Minibinder substitutions against an HTH hxlR-type domain-containing protein

The binder covered a surface of this HTH hxlR-type domain-containing protein formed by helices, neighbouring strands and a loop, where hydrophobic side chains lay among basic ones. All structures and outcomes here were computed, with effects judged from modelled interfaces rather than measured.

Target sequence: MTSLSTCAAGRPHDVYDAQCPCRGILDLLADKWSALILGALEGGPMRFGELKRKLEGISPKVLTSCLRRLEDRDLVAREIFAEVPARVEYSLTALGADAAKPLQSLRDWVESNIQRFPDL

Starting binder, 92 residues: QSEYEKAADMLLGNMFDQYDADDDEKKEMRKVFKKNKKDIKDPKKIAKLLIKLLDGNKDLALAAALTLYFKAKLAKNKKIEKYAKDIIKEIQ

In silico complex, binder last:
Amino acid sequence: MTSLSTCAAGRPHDVYDAQCPCRGILDLLADKWSALILGALEGGPMRFGELKRKLEGISPKVLTSCLRRLEDRDLVAREIFAEVPARVEYSLTALGADAAKPLQSLRDWVESNIQRFPDL
Amino acid sequence: QSEYEKAADMLLGNMFDQYDADDDEKKEMRKVFKKNKKDIKDPKKIAKLLIKLLDGNKDLALAAALTLYFKAKLAKNKKIEKYAKDIIKEIQ
């Protein structure tokens, strides 16, 4: 049984291979807003407006498209609570929580080393 | 104002809350609803309008329509209950 994420030659996945499906996941996780969304959700479920407010500078259109892409890859789940008024919450899946860990390290490095980049 | 105009106001109110809309966003959304006043009775057209105003976010559009549905059901308003149910079907 062959995994769909296996490279063409059946070798281990190689992100330097232009045909490796890993490139698509790397592209998603390297997106600034996608990475920040995963980081924001580490603190627990959030509503759209809460994410919009926390992710200063994001447009609602961009937030919507990023959430859809993350949901399509099973990194984020949405839940609609059928109460009055109804509400929507976004949360990390187990896979999303795993993906958020290396991204946290990247954010930590940037925050700790930003003074080394004087022309910003 | 008609029952459908009151239902549209309820949909807008939920959208504002879900979106954490600022004053400019609220003003623009109200303007768009008023411009489409003749279409507010048509569940298909309202469903498309909700999705458009929410930047394609069907989840938020669905939450607004569900809120209308449950409020209409609690109020025993069969006309608006059916209207909301039809909107929900068009979003899904």

Each trial was compared with the parent, the best design up to that point. Substitutions were always in the binder, and the contact partners named belong to the target.

The first trial changed Leu62 to Met in helix 4, where the leucine packed against Ile80. The variant was predicted to engage the target about as strongly as the parent, which was kept. Methionine also reached Ile80, suggesting that either hydrophobic side chain suited this spot.

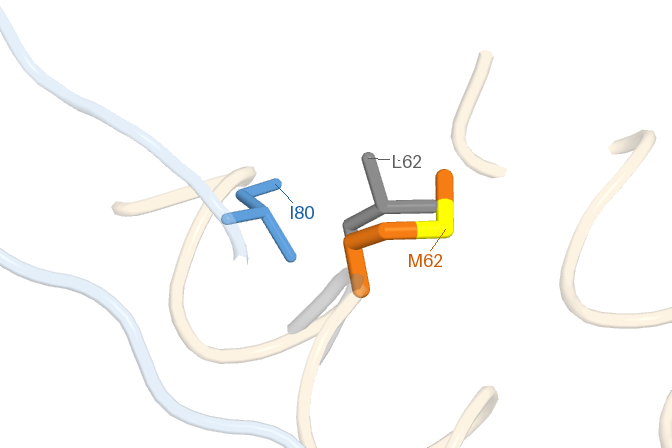
Leu62 to Met beside target Ile80, with the old side chain gray, the new one orange and target residues blue. Only one of the repeated predictions is pictured each time, with dashes for its possible hydrogen bonds; a bond that most other predictions lack is treated as absent in the text.

Tyr19 to His was paired with Asn57 to Leu. Tyr19, in helix 1, lay against Phe48 and Pro60 and made a backbone hydrogen bond with Lys52, while the loop residue Asn57 touched Thr64 and hydrogen-bonded to Tyr90. Predicted affinity fell sharply, and the parent stayed. The binder could not be placed reliably, and this trial could not separate the two substitutions.

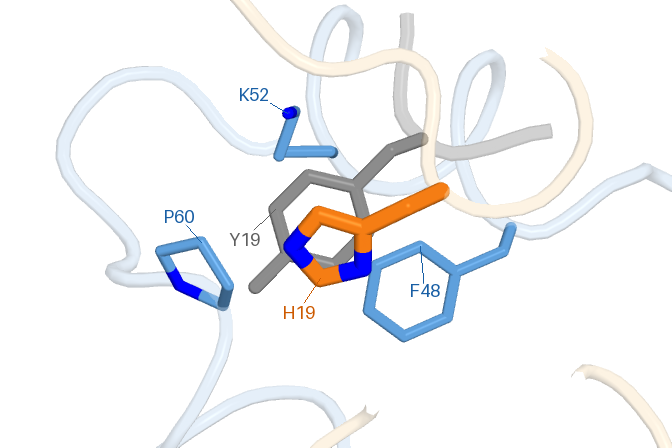
Tyr19 to His, with target Phe48, Lys52 and Pro60.

Ala21 to Leu altered a loop residue that only grazed Lys52. The model indicated a much weaker interface, and leucine was dropped. It found no stable partner, and Tyr19 lost its backbone hydrogen bond with Lys52, so the added bulk may have disturbed the loop.

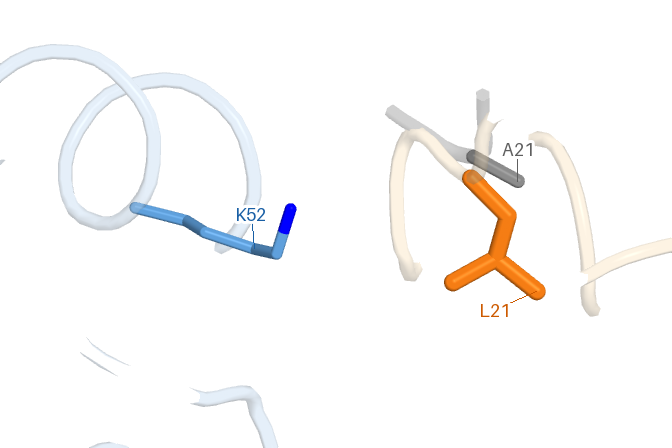
Ala21 to Leu, with target Lys52.

Asp55 to Gly removed a loop side chain that rested on Pro60 and Lys61. The variant seemed, by prediction, to bind more strongly, and it became the parent. Gly55 made a backbone hydrogen bond with Thr64, probably because its small size and flexibility let the loop settle against the target helix.

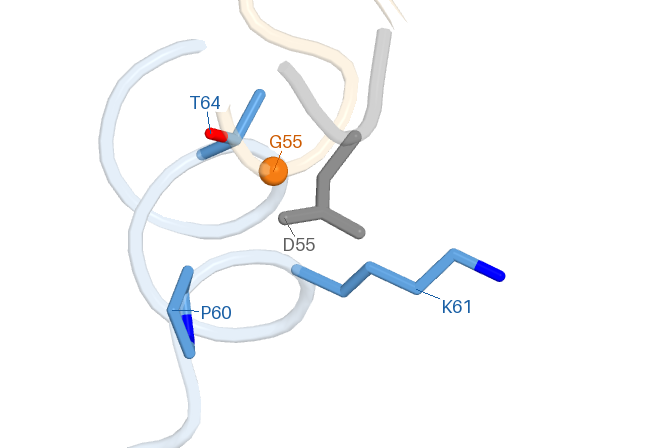
Asp55 to Gly, with target Pro60, Lys61 and Thr64.

Glu25 to Asp shortened a helix 2 residue that formed a salt bridge with Lys52. The variant was predicted to engage the target less strongly and was set aside. The bridge survived, but Tyr19 lost its backbone hydrogen bond with Lys52, perhaps because the shorter acid pulled the local geometry out of line.

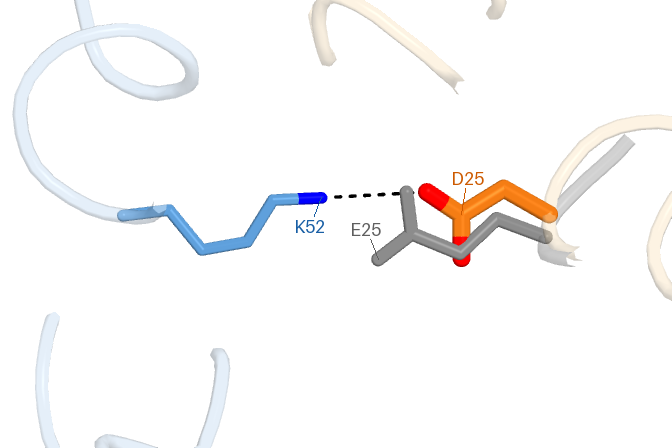
Glu25 to Asp, with target Lys52.

Asp17 to Ala changed a helix 1 residue that brushed Arg47. With alanine, predicted affinity fell, so the parent was retained. Contact with Arg47 remained marginal, leaving the drop unexplained.

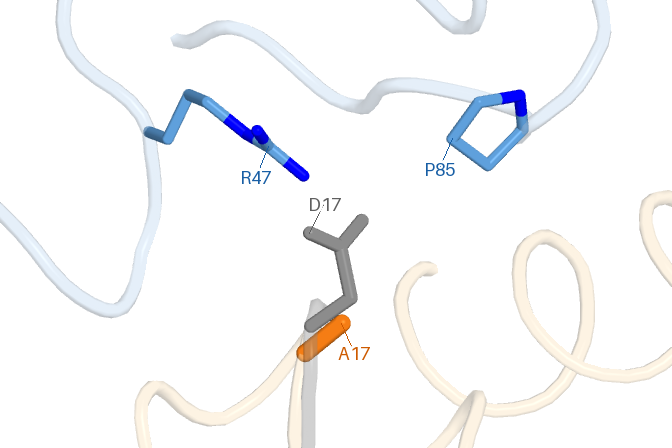
Asp17 to Ala, with target Arg47 and Pro85.

Asp17 to Tyr came together with Tyr19 to Met. Asp17 had scarcely reached Arg47, while Tyr19 met Phe48, Pro60 and, through a backbone hydrogen bond, Lys52. The modelled interface strengthened, and both substitutions were carried forward. Tyr17 packed against Arg47 and Pro85 and made a backbone hydrogen bond with Arg47. Met19 kept the tyrosine's contacts and added packing against Lys52. Fuller coverage of the surface plausibly helped, but neither substitution could be credited alone.

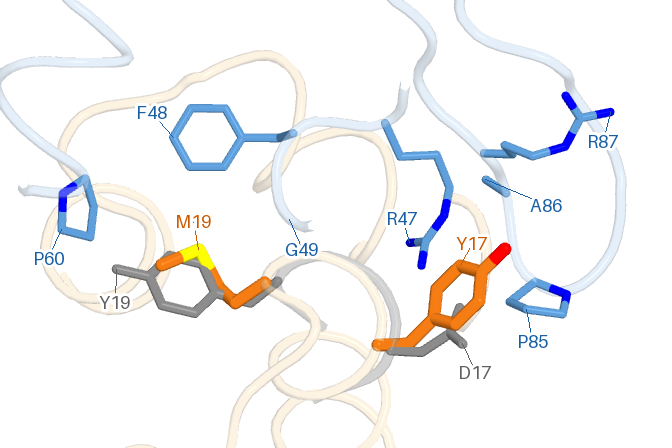
Tyr19 to Met and Asp17 to Tyr, with target Arg47, Phe48, Gly49, Pro60, Pro85, Ala86 and Arg87.

Gly55 to Glu was combined with Phe70 to Pro. Gly55 made the backbone hydrogen bond with Thr64, and Phe70, in helix 4, covered Ala82 and Val84. Predicted binding appeared far weaker, and neither was kept. Glu55 touched Pro60 and Lys61 instead of Thr64, and Pro70 reached only Val84. Packing of Met19 against Lys52 and of Ala63 against Ala86 also disappeared. A displaced loop, a helix distorted by proline, or both could have been responsible.

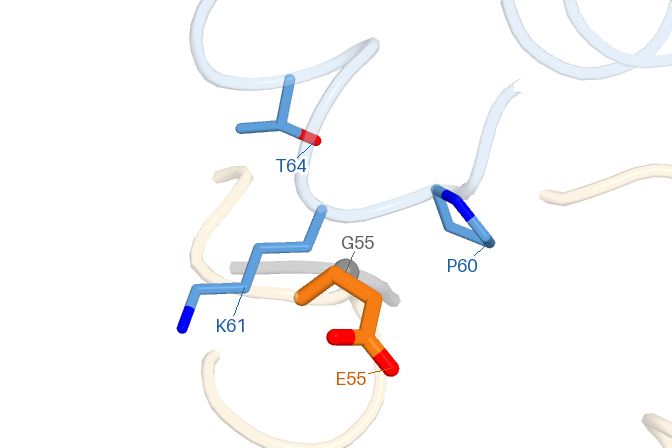
Gly55 to Glu, with target Pro60, Lys61 and Thr64.

Leu60 to Phe enlarged a helix 4 residue nestled against Phe48 and Val88. The variant was predicted to engage the target far less strongly and was discarded. No dependable binding arrangement emerged, possibly because the rigid ring could not fit the space that leucine filled.

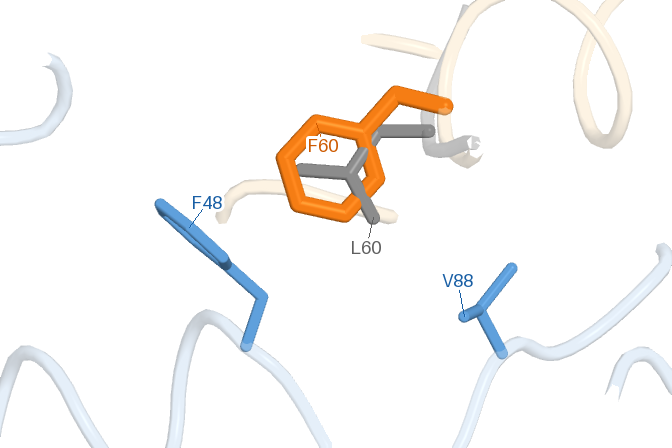
Leu60 to Phe, with target Phe48 and Val88.

Asn14 to Gln lengthened a helix 1 residue that skimmed Pro85. Predicted affinity stayed about where it was, and the parent stood. Asp59 gained contact with Val88, but Gln14 remained at the fringe, where amide length apparently mattered little.

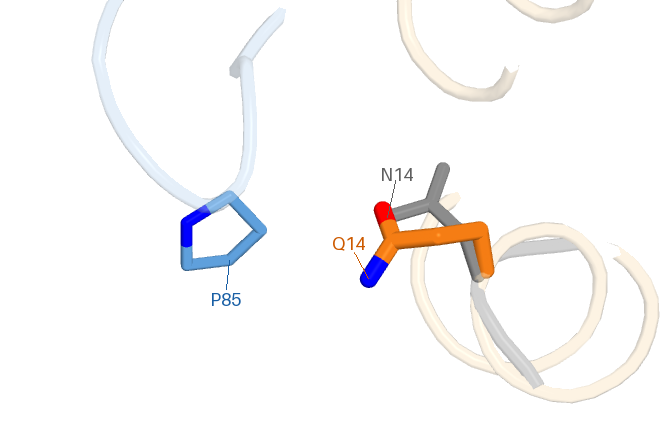
Asn14 to Gln, with target Pro85.

Thr67 to Ile replaced a helix 4 residue that touched Pro85 and hydrogen-bonded to the backbone of Ala86. The model showed a weaker interface, so threonine stayed. Isoleucine packed against both residues but had no hydroxyl for the hydrogen bond. Binder residues 59, 63 and 66 gained contacts while Phe70 and Lys71 lost Val84, suggesting that the helix had shifted without its polar anchor.

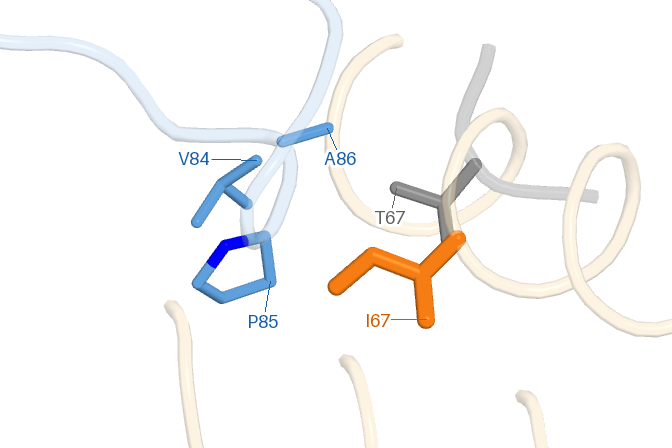
Thr67 to Ile, with target Val84, Pro85 and Ala86.

Asp59 to Tyr changed a helix 4 residue that formed a salt bridge with Arg78 but also sat near the like-charged Glu71. The variant seemed to bind more strongly in the model and became the parent. Tyr59 hydrogen-bonded to Arg78 and packed against it and Ile80. Relief of the repulsion from Glu71, or the added packing, may have outweighed the lost salt bridge.

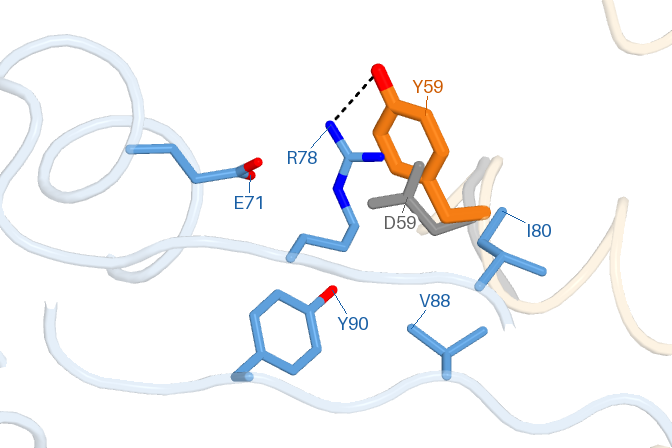
Asp59 to Tyr, with target Glu71, Arg78, Ile80, Val88 and Tyr90.

Asn57 to Ala removed the amide that lay against Thr64 and hydrogen-bonded to Tyr90. The variant was predicted to engage the target much less strongly and was not adopted. Although Leu62 regained Ile80, Ala57 hardly reached Thr64 and could not bond to Tyr90, which pointed to the amide as an anchor for the loop.

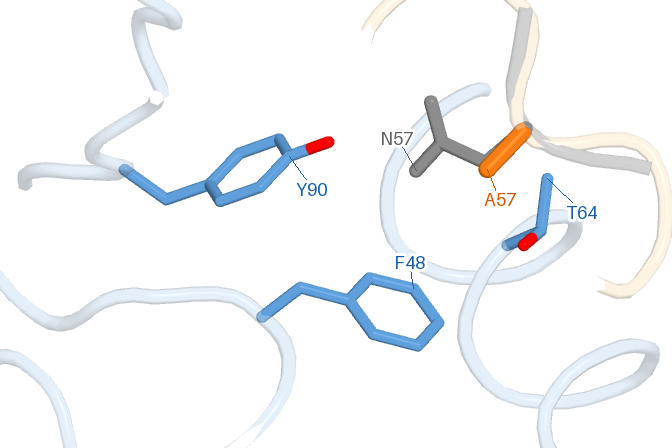
Asn57 to Ala, with target Phe48, Thr64 and Tyr90.

Tyr59 to Ser took away the ring that contacted Arg78 and Ile80. With serine, predicted affinity held roughly steady, and tyrosine was retained. Ser59 still touched and hydrogen-bonded to Arg78 but missed Ile80. The earlier gain therefore probably owed more to replacing the acid with a neutral hydrogen-bonding group than to the ring.

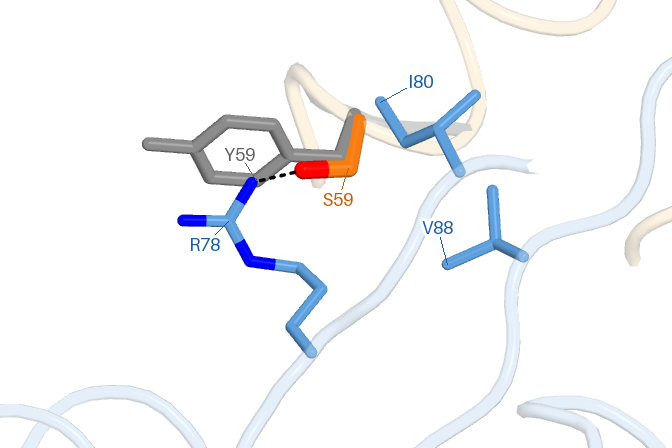
Tyr59 to Ser, with target Arg78, Ile80 and Val88.

Asn57 to Leu was then tried alone, again replacing the partner of Thr64 and Tyr90. The modelled interface weakened greatly, and the parent remained. Leucine packed against Phe48 and Thr64 but could not hydrogen-bond to Tyr90. The backbone hydrogen bonds of Gly55 with Thr64 and Asp20 with Arg53 vanished, as did Met19's packing against Lys52. Similar bulk apparently could not stand in for the amide.

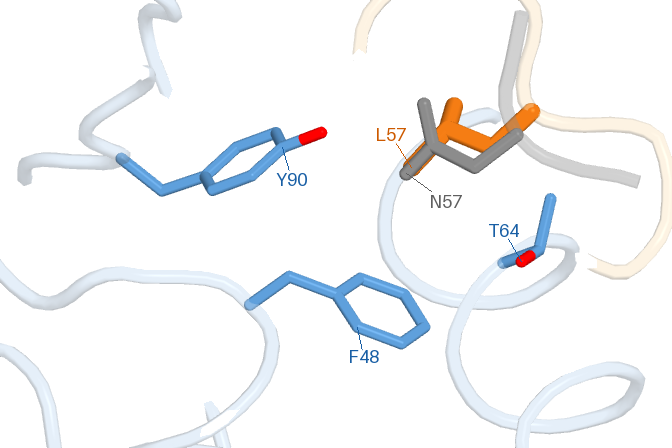
Asn57 to Leu, with target Phe48, Thr64 and Tyr90.

Gly55 to Asp restored the starting residue where glycine had a backbone hydrogen bond with Thr64. Binding appeared far weaker in the prediction, so glycine stayed. Asp55 touched only Lys61. Leu62 picked up Ile80, but Met19's packing against Lys52 and Asp20's backbone hydrogen bond with Arg53 were lost. As with glutamate, an acidic side chain seemed to keep the loop from Thr64.

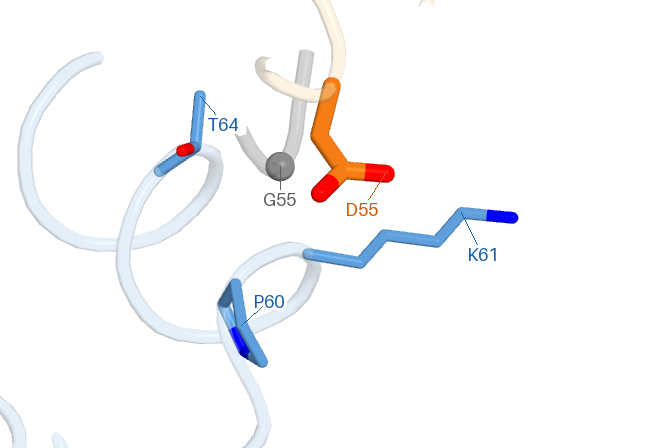
Gly55 to Asp, with target Pro60, Lys61 and Thr64.

Asn14 to Met was paired with Asn57 to Leu, changing the residue that skimmed Pro85 and the one that met Thr64 and Tyr90. The variant was predicted to engage the target far less strongly, and the parent was kept. Met14 made no lasting contact, while Leu57 again met Phe48 and Thr64, with the same losses as before. Leucine alone had caused a large drop, so it probably accounted for this one.

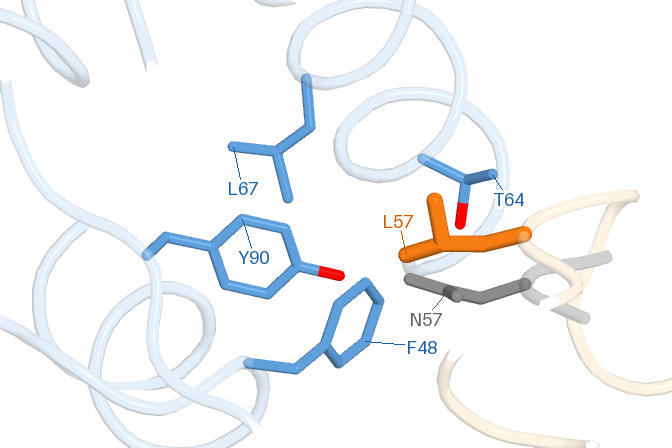
Asn57 to Leu, with target Phe48, Thr64, Leu67 and Tyr90.

The best design overall carried Asp17 to Tyr, Tyr19 to Met, Asp55 to Gly and Asp59 to Tyr. Its interface was modelled with confidence, and its predicted binding was far better than that of the start.

Final binder: QSEYEKAADMLLGNMFYQMDADDDEKKEMRKVFKKNKKDIKDPKKIAKLLIKLLGGNKYLALAAALTLYFKAKLAKNKKIEKYAKDIIKEIQ

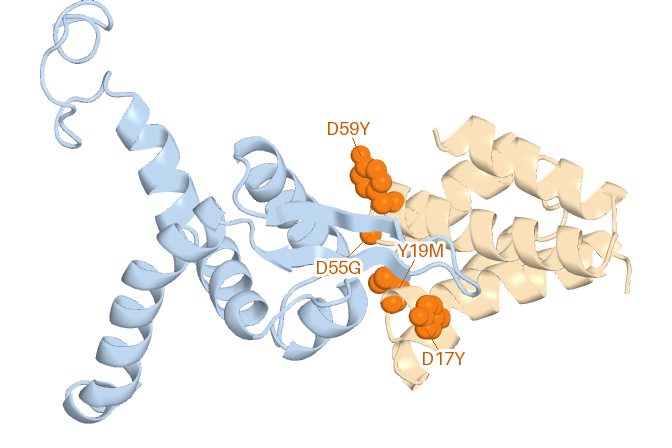
The final complex, with the target pale blue, the binder pale orange and side chains that differ from the start as orange spheres.

The predictions favored a binder with glycine at 55 beside target Thr64, asparagine at 57 to hydrogen-bond with Tyr90, and a neutral hydroxyl side chain at 59 facing Arg78. They favored leucine at 60 against Phe48 and Val88, and threonine at 67 for the backbone of Ala86. Binder Tyr17 and Met19 were favored as a pair, covering Arg47, Pro85, Phe48, Lys52 and Pro60, with Glu25 reaching the basic Lys52 and Arg53. Binder positions 14 and 62 tolerated conservative changes. The predictions argued against acids at 55 and 59, nonpolar replacements at 57 and 67, a shorter acid at 25, alanine at 17, and added bulk at 21 or 60.